# Self-Test: Nanobody Edits Against Cytochrome c Oxidase Assembly Factor 6

Target, cytochrome c oxidase assembly factor 6 from Saccharomycetales: MGLFSKEKSPEAPNRSKREKCWESRDIYFKCLDRIDVVNPLDKNVQDKISKNCSKEDAQFQKDCVASWVKYFKEKRPFDIKKEKILREAAEQQANAKIEK

Starting binder, a nanobody, with residues numbered sequentially along the chain: QVQLQESGGGLVQPGGSLRLSCAASGTTISDKILGWYRQAPGKERELVASILFPDSTDYAESVEGRFTISRDNVKNTLYLQMNSLKPEDTAMYYCRDYNDDSWGQGTQVTVSS

A model of the two together, with the target as the first chain:
């Protein structure tokens, strides 16, 4: 093989490329949570992401094919919205139980 | 050239049903990540439903249980079955192909009371 062979990170022999992609996605999204970024495609937050989460973004893009990166980035704001709706519904149910 | 063409929109009464179609040409959709988005006037475009693999689908909370995304690989067409329609479902609906970074032109759905 050529002089520019890539060194591959150690991982379990039975781990799938899907699992690696999703792990890197989760690490990147956790970084976005830490800096309070909902939509990673918003032009107004690109500098903030670059300063705080560039390594995580790079690893995510390395571990996932481009279409999955695009999908997960576009989907993130809607997943956060869905989680918020479900959390608020659970809080309303808990509050109703306490009042009775 | 990848082209996505939506159809099946229209005017429907609340509680009614519509099936949207997205016919693809210049690409094969069987191995693609696909989605339906909608945009009401004055609102941001929102993801309604997505299909990642034949058996992996996801839905916005507001449509879950009422809408079903599917694809027909023989017809090379993505579908959105919309049941129990509400006025809040009124929007322009767009087909999305993430692999080809492509959008359809949109089809209007109007649910009038």
């Amino acid at each position: 093989m050529g002089l520019f062979s890539k060194e591959k990170s150690p991982e379990a022999p039975n781990r799938s490329k899907r699992e690696k992609c999703w792990e890197s996605r989760d690490i990147y999204f956790k970084c976005l949570d830490r800096i309070d970024v909902v939509n990673p495609l918003d032009k107004n937050v690109q500098d903030k992401i670059s300063k705080n989460c560039s390594k995580e973004d790079a690893q995510f893009q390395k571990d996932c094919v481009a279409s999955w990166v695009k999908y997960f980035k576009e989907k993130r704001p809607f997943d956060i919205k869905k989680e918020k709706i479900l959390r608020e519904a659970a809080e309303q149910q808990a509050n109703a139980k306490i009042e009775k | 050239q990848v082209q996505l063409q939506e159809s099946g929109g229209g005017l429907v009464q609340p509680g009614g049903s519509l099936r949207l179609s997205c016919a693809a040409s210049g690409t094969t959709i069987s191995d693609k990540i696909l989605g339906w988005y909608r945009q009401a006037p004055g609102k941001e475009r929102e993801l309604v439903a997505s299909i990642l693999f034949p058996d992996s689908t996801d839905y916005a909370e507001s449509v879950e249980g009422r809408f079903t995304i599917s694809r027909d690989n023989v017809k090379n067409t993505l579908y959105l079955q919309m049941n129990s329609l509400k006025p809040e479902d009124t929007a322009m609906y767009y087909c999305r192909d993430y692999n080809d970074d492509s959008w359809g032109q949109g089809t209007q759905v109007t649910v009038s009371s």

Every structure and outcome here is a structure prediction model's computed estimate, and no experiment has tested any of them.

## Trial 1: R96H

Problem: The starting design is the first running best. Classify the effect of R96H, in the binder's CDR3, on predicted binding to the target as increased, decreased, or unchanged.

Solution: Decreased, by a large predicted margin, so R96 stays. In the running best, R96 forms a salt bridge with the target's E74. With H96, the model finds no placement it trusts. Histidine is smaller and mostly uncharged at neutral pH, so it probably answers E74's negative charge less well.

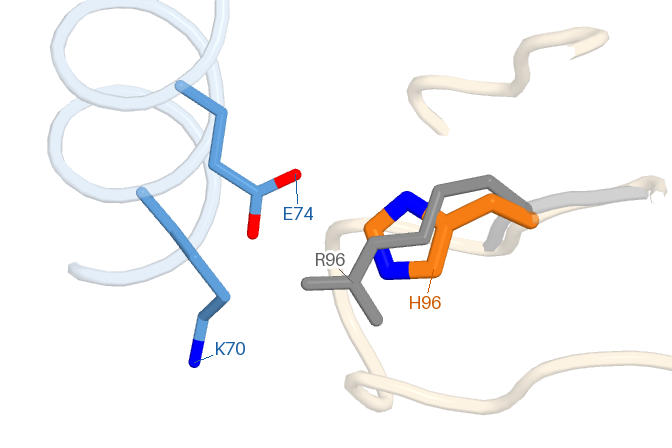
Close-up of R96H laid onto the earlier design's pose, with the old side chain gray, the new one orange and the target's K70 and E74 blue. In every panel, a dashed line is a polar contact in that particular model; the text goes by what most predictions agree on, which may be fewer bonds.

## Trial 2: F53V, R96Y, Y98F, N99F

Problem: Indicate whether F53V in CDR2, together with R96Y, Y98F and N99F in CDR3, raises, lowers, or preserves predicted binding to the target.

Solution: Lowers it, and the predicted drop is large; none of the four is kept. Before the edits, F53 packs against the target's R18 and W68, R96 pairs with E74, Y98 lies on Y71 and E74, and N99 hydrogen-bonds to S67. Afterwards no reliable pose emerges. The loss of R96's charge may contribute, but the four effects cannot be separated.

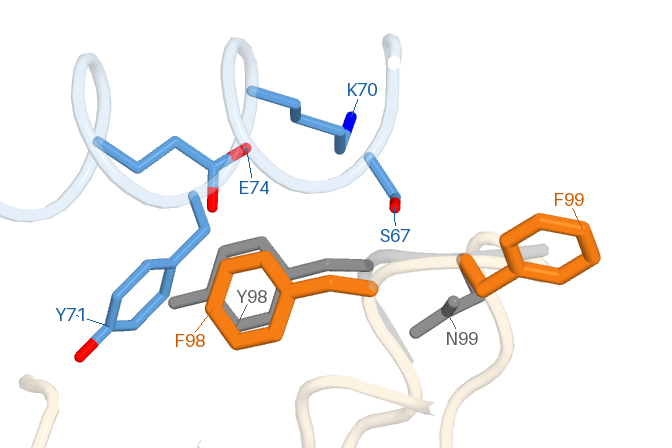
Close-up of Y98F and N99F, with the target's S67, K70, Y71 and E74.

## Trial 3: Y98D

Problem: True or false: Y98D, in CDR3, strengthens predicted binding to the target.

Solution: False; predicted binding gets much weaker, and Y98 remains in the running best. Y98 packs against the target's Y71 and E74, whereas D98 leaves the model without a dependable pose. Aspartate has no aromatic ring to replace that packing, which is a likely reason for the loss.

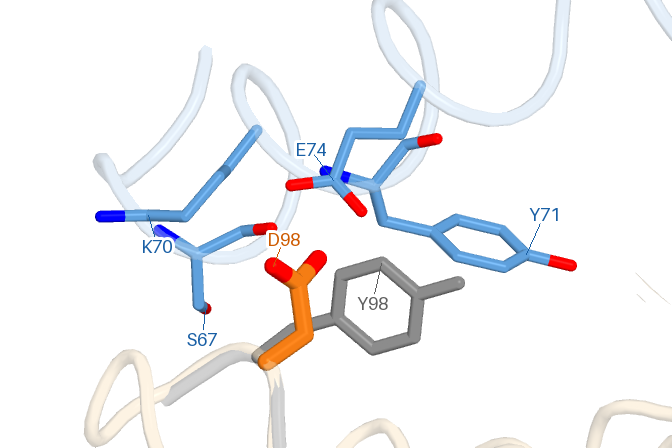
Close-up of Y98D laid onto the earlier design's pose, with the target's S67, K70, Y71 and E74.

## Trial 4: F53G

Problem: Could you give me your best estimate of whether F53G, in CDR2, strengthens, weakens or preserves binding to the target?

Solution: Preserves it, by this computed estimate; the edit is not carried forward. F53 packs against the target's R18 and W68, and G53 keeps no lasting contact with the target. The neighboring binder residue L52 now reaches W68, which may partly make up for the lost ring.

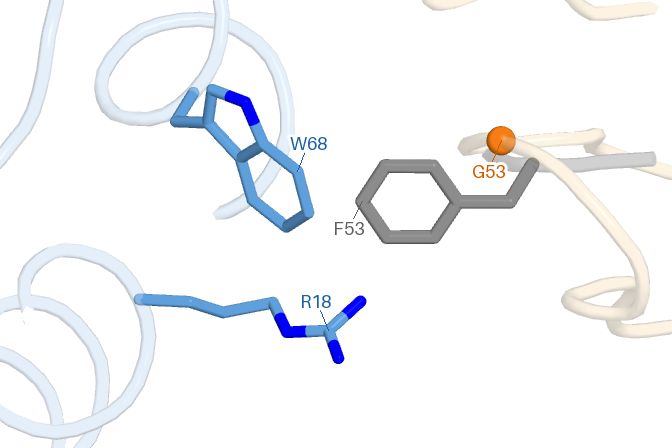
Close-up of F53G, with the target's R18 and W68.

## Trial 5: L52I

Problem: Categorise L52I, in CDR2: affinity-enhancing, affinity-reducing, or affinity-neutral.

Solution: Affinity-neutral, as predicted, and the running best keeps L52. L52 packs on the target's Y71; I52 keeps that contact and adds W68. Leucine and isoleucine are similar in size and equally greasy, which plausibly explains the small difference.

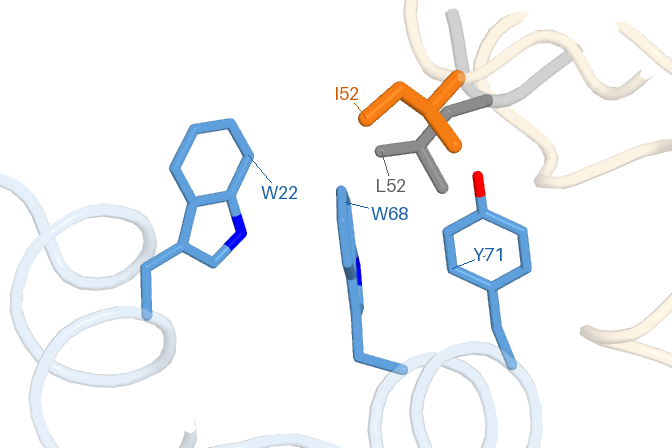
Close-up of L52I, with the target's W22, W68 and Y71.

## Trial 6: I33L, F53I, R96L, N99Y

Problem: Does the combination of I33L in CDR1, F53I in CDR2, and R96L and N99Y in CDR3 compromise recognition of the target?

Solution: Yes, predicted recognition is badly compromised, and all four edits are dropped. I33 had rested on the target's S67, W68 and Y71, F53 on R18 and W68, while R96 paired with E74 and N99 hydrogen-bonded to S67. The variant gets no trustworthy pose. Leucine cannot replace arginine's charge opposite E74, a possible factor, though the blame cannot be divided.

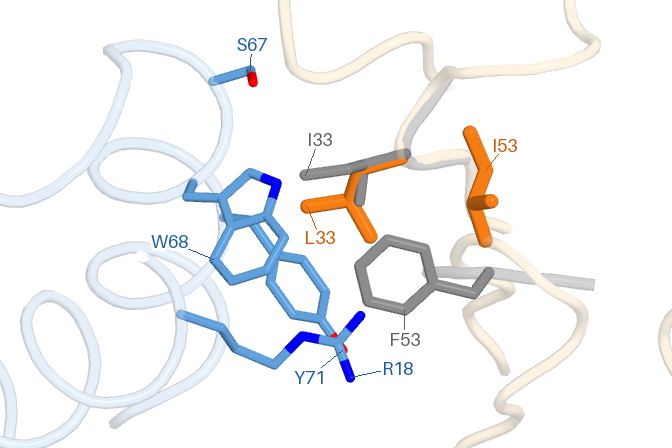
Close-up of I33L and F53I laid onto the earlier design's pose, with the target's R18, S67, W68 and Y71.

## Trial 7: F53W

Problem: Classify the effect of F53W, in CDR2, on predicted binding to the target as increased, decreased, or unchanged.

Solution: Unchanged, according to the prediction, so F53 stays. The phenylalanine touches the target's R18 and W68; the tryptophan turns up against P13 instead. One set of contacts seems to be traded for another, with no clear net gain.

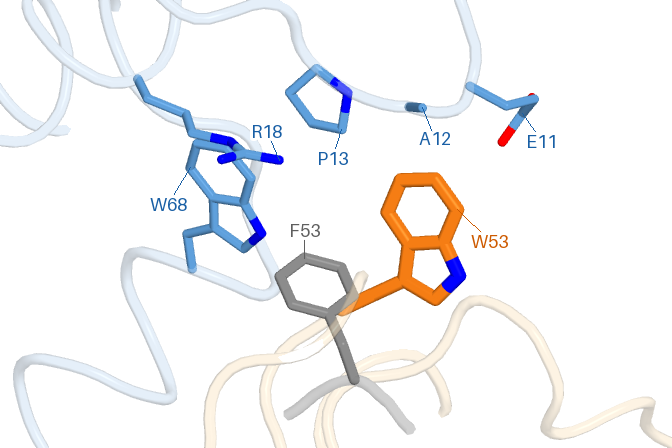
Close-up of F53W, with the target's E11, A12, P13, R18 and W68.

## Trial 8: S50D, F53Y, Y98R, D101S

Problem: Indicate whether S50D and F53Y in CDR2, with Y98R and D101S in CDR3, raise, lower, or preserve predicted binding to the target.

Solution: They lower it by a wide predicted margin, and the running best is untouched. S50 had hydrogen-bonded to the target's Y71, F53 had packed on R18 and W68, Y98 on Y71 and E74, and D101 on K70. With all four changed, the pose is no longer credible. Losing the aromatic ring at 98 may matter, but this trial cannot isolate it.

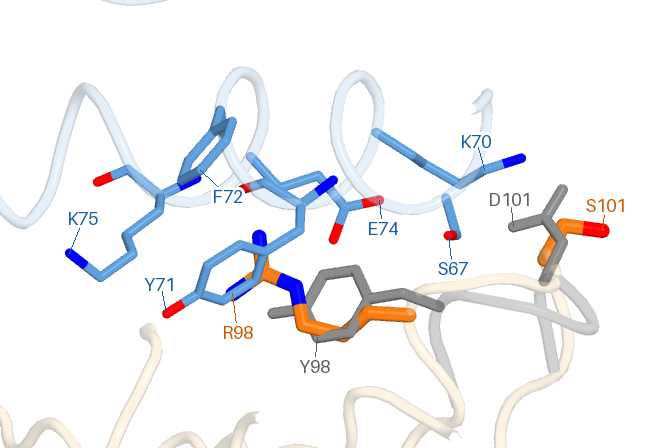
Close-up of Y98R and D101S laid onto the earlier design's pose, with the target's S67, K70, Y71, F72, E74 and K75.

## Trial 9: Y59Q

Problem: True or false: Y59Q, in CDR2, strengthens predicted binding to the target.

Solution: False; predicted binding gets weaker, plainly though not drastically, and Y59 is retained. Residue 59 hydrogen-bonds to the target's K82 through its own backbone, and does so with either side chain. The listed contacts therefore do not explain the loss.

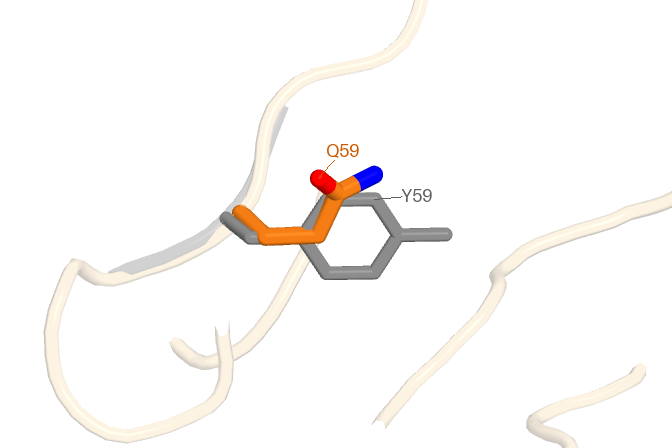
Close-up of Y59Q, with no target residue close enough to be drawn.

## Trial 10: L52A

Problem: Could you give me your best estimate of whether L52A, in CDR2, strengthens, weakens or preserves binding to the target?

Solution: Weakens it greatly, by this computed estimate, so L52 stays. L52 packs on the target's Y71, while A52 touches W68 instead, and the binder's F53 loses its contact with R18. Alanine is much smaller than leucine and probably covers less greasy surface.

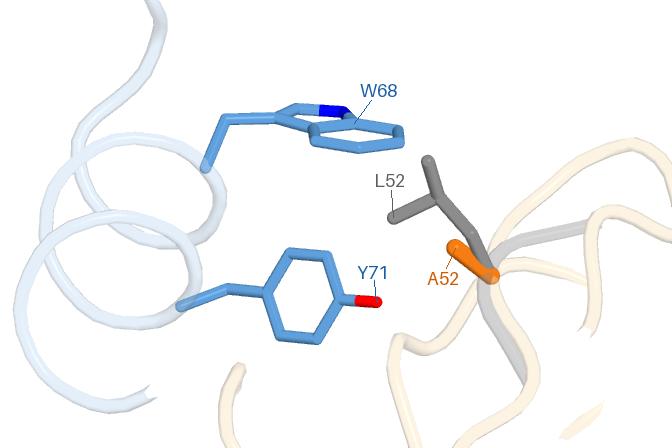
Close-up of L52A, with the target's W68 and Y71.

## Trial 11: D58Y

Problem: Categorise D58Y, in CDR2: affinity-enhancing, affinity-reducing, or affinity-neutral.

Solution: Affinity-enhancing, as predicted, and D58Y joins the running best. D58 forms salt bridges with the target's K75 and K82 but sits near the like-charged D79. Y58 gives up the salt bridges and still packs on K75. Relief from the repulsion by D79 may outweigh the loss. Elsewhere in the binder, L52 gains W68 and Y37 loses its hydrogen bond to E74.

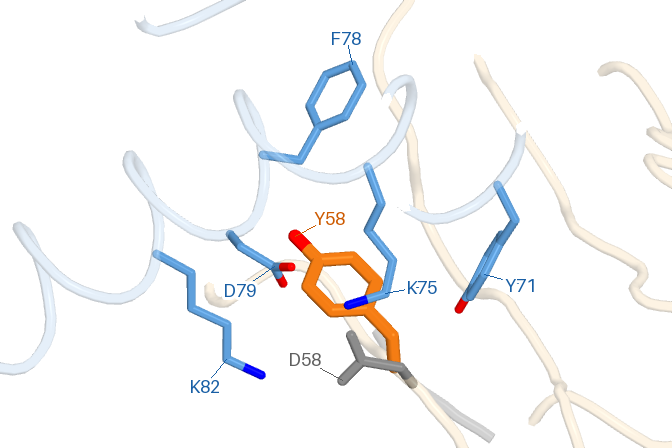
Close-up of D58Y, with the target's Y71, K75, F78, D79 and K82.

## Trial 12: S50G

Problem: Does S50G, in CDR2, compromise recognition of the target?

Solution: Yes, predicted recognition suffers heavily, and the running best keeps S50. That serine hydrogen-bonds to the target's Y71 and packs against it. The glycine version has no confident placement. Glycine lacks a side chain to make either contact, a likely cause of the drop.

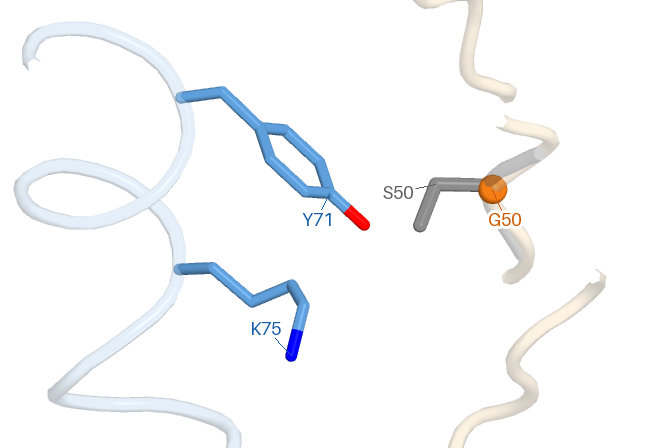
Close-up of S50G laid onto the earlier design's pose, with the target's Y71 and K75.

## Trial 13: Y98N

Problem: Classify the effect of Y98N, in CDR3, on predicted binding to the target as increased, decreased, or unchanged.

Solution: Decreased, and sharply so in the prediction; Y98 is kept. Y98 lies against the target's Y71 and E74, and N98 yields no pose worth trusting. Asparagine is polar but uncharged, so charge alone need not explain failures here; the missing aromatic ring is the likelier common thread with Y98D.

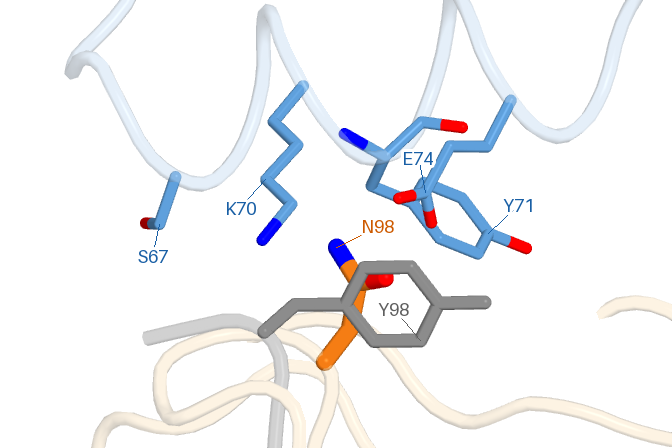
Close-up of Y98N, with the target's S67, K70, Y71 and E74.

## Trial 14: I33M, F53K, Y59M, N99D

Problem: Indicate whether I33M in CDR1, F53K and Y59M in CDR2, and N99D in CDR3 together raise, lower, or preserve predicted binding to the target.

Solution: They lower it, with a large predicted loss, and none is carried forward. The residues replaced had packed on the target's S67, W68 and Y71 (I33) and on R18 and W68 (F53), and hydrogen-bonded to K82 (Y59, by its backbone) and S67 (N99). The new pose is unreliable. F53K brings a positive charge toward R18, a possible problem, but no single edit can be singled out.

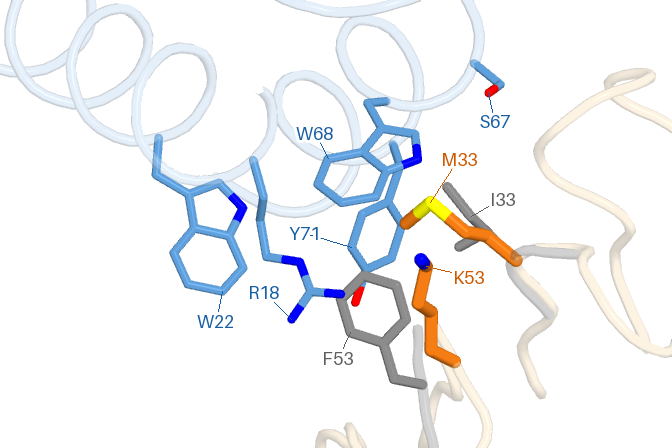
Close-up of I33M and F53K laid onto the earlier design's pose, with the target's R18, W22, S67, W68 and Y71.

## Trial 15: I33V

Problem: True or false: I33V, in CDR1, strengthens predicted binding to the target.

Solution: True, predicted binding improves, and I33V joins D58Y in the running best. I33 packs on the target's S67, W68 and Y71; V33 keeps only Y71. Meanwhile the binder's Y37 gains a hydrogen bond to E74, and D101 gains packing on K70. The slightly smaller valine may let these neighbors settle better.

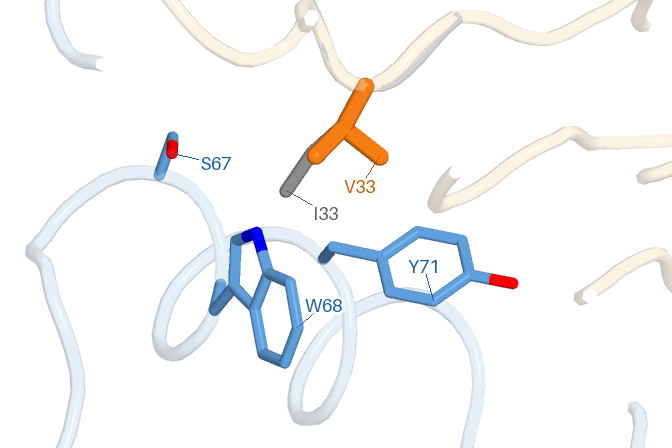
Close-up of I33V, the old binder laid onto the new pose, with the target's S67, W68 and Y71.

## Trial 16: F53I

Problem: Could you give me your best estimate of whether F53I, in CDR2, strengthens, weakens or preserves binding to the target?

Solution: Weakens it severely, by this computed estimate, and F53 stays. In the current running best, F53 packs on the target's R18, W22 and W68; I53 leaves no confident pose. Lost packing is not a sufficient explanation, since F53G was tolerated in the starting design. The contacts leave this result unexplained.

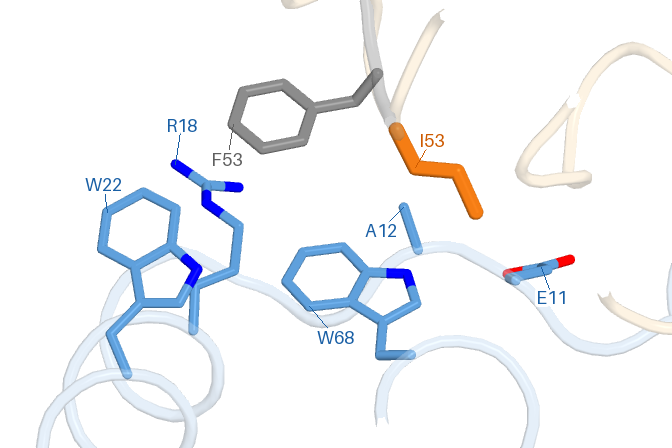
Close-up of F53I laid onto the earlier design's pose, with the target's E11, A12, R18, W22 and W68.

## Trial 17: V33F, Y58R, Y98S, D101Q

Problem: Categorise the set V33F in CDR1, Y58R in CDR2, and Y98S and D101Q in CDR3: affinity-enhancing, affinity-reducing, or affinity-neutral.

Solution: Affinity-reducing, strongly so in the prediction, and the running best stands. V33 had packed on the target's Y71, Y58 on K75, and Y98 on K70, Y71 and E74, while D101 paired with K70. The model can no longer place the binder confidently. Y58R sets a positive charge near K75 and K82, which may hurt, but the edits came as a group.

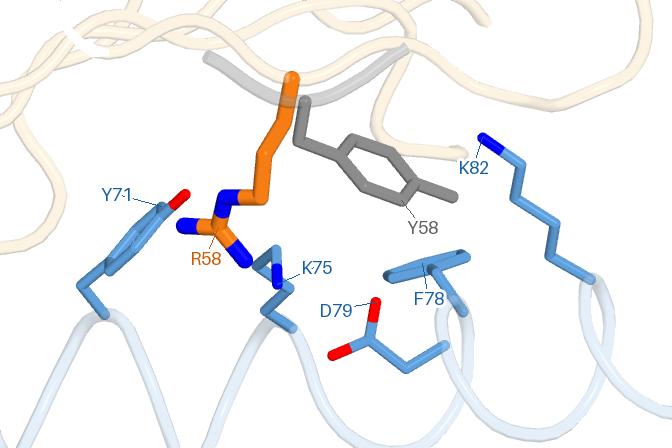
Close-up of Y58R laid onto the earlier design's pose, with the target's Y71, K75, F78, D79 and K82.

## Trial 18: S30I, F53I, Y58W, Y98F

Problem: Does combining S30I in CDR1, F53I and Y58W in CDR2, and Y98F in CDR3 compromise recognition of the target?

Solution: No, predicted recognition improves, and all four edits join I33V in the running best, with W58 replacing Y58. W58 keeps the target's K75, adds packing on F78, D79 and K82, and hydrogen-bonds to D79. I53 retains W68 but loses R18 and W22; F98 retains Y71 and E74 but loses K70. Residue 30 has no steady target contact before or after. Tryptophan's larger aromatic surface may help, though the credit cannot be assigned.

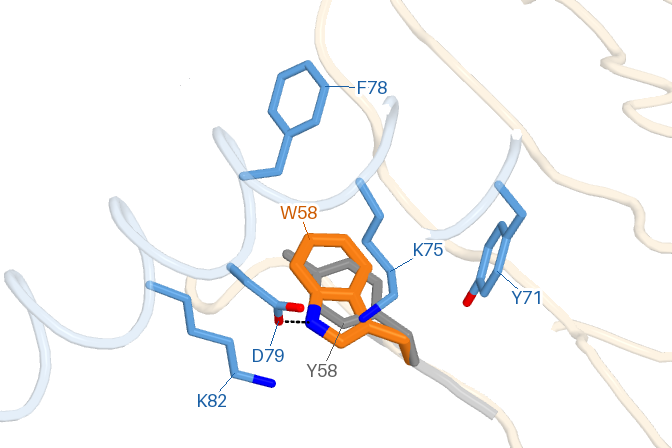
Close-up of Y58W, with the target's Y71, K75, F78, D79 and K82.

## Trial 19: S50G, L52V, F98Y, N99D

Problem: Classify the effect of S50G and L52V in CDR2, with F98Y and N99D in CDR3, on predicted binding to the target as increased, decreased, or unchanged.

Solution: Decreased, by a large predicted margin, so the running best is kept. The binder shifts on the target. G50 makes only a faint contact with I85, V52 moves from W68, Y71 and F72 to K82, Y98 moves from Y71 and E74 to I85 and E88, and D99 trades S67 for a salt bridge with K81. Y37 loses its packing on E74 and F78. Losing the serine side chain may contribute, but the edits are not separable.

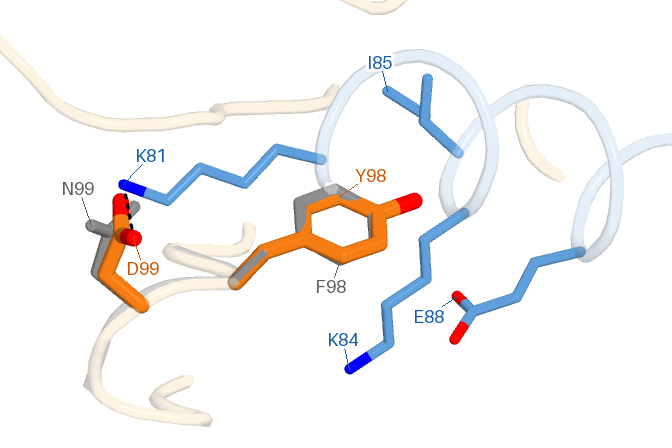
Close-up of F98Y and N99D, the old binder laid onto the new pose, with the target's K81, K84, I85 and E88.

## The Overall Best

The design from trial 18 is the overall best, predicted to be far better than the start. It carries S30I, I33V, F53I, D58W and Y98F: QVQLQESGGGLVQPGGSLRLSCAASGTTIIDKVLGWYRQAPGKERELVASILIPDSTWYAESVEGRFTISRDNVKNTLYLQMNSLKPEDTAMYYCRDFNDDSWGQGTQVTVSS

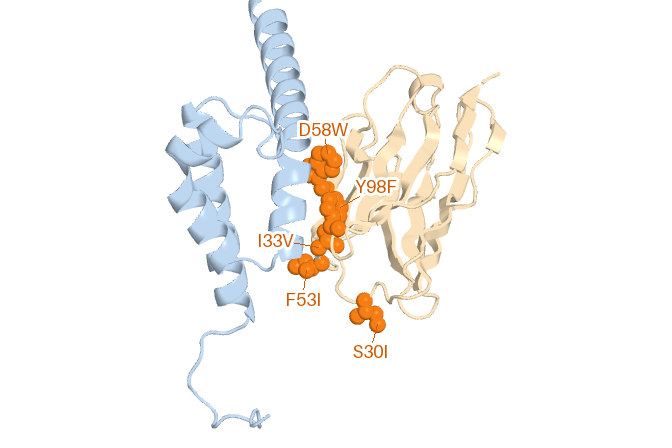
The whole final complex, with the target pale blue, the binder pale orange and the side chains that differ from the start shown as orange spheres.

## What This Target Wants From a Binder

The predictions favor a binder that covers the target's W68, Y71, F72 and F78 with greasy and aromatic side chains, while matching the charges around them.

At 98, they favor an aromatic residue: tyrosine and phenylalanine both appear in running bests, while aspartate and asparagine each fail alone. At 52, leucine or isoleucine suits; alanine is too small. At 33, valine is preferred to isoleucine. At 50, serine is worth keeping, since glycine alone costs a great deal.

At 96, arginine faces the target's E74, and histidine does not replace it. At 58, tyrosine beats aspartate near D79, and tryptophan arrives with a further gain, though in a group. The framework residues E46 and E64 pair with the target's K81 and K82, but no trial tests them.

Some lessons stay open. Y59 is better kept than changed to glutamine, for reasons the contacts do not show. N99 and D101 change only in groups, so their own worth is unproven. Position 53 depends on its surroundings: isoleucine fails alone yet is accepted alongside the trial 18 edits.

The predictions advise against removing the arginine at 96, the aromatic ring at 98, or the side chain at 50, and against shrinking residue 52.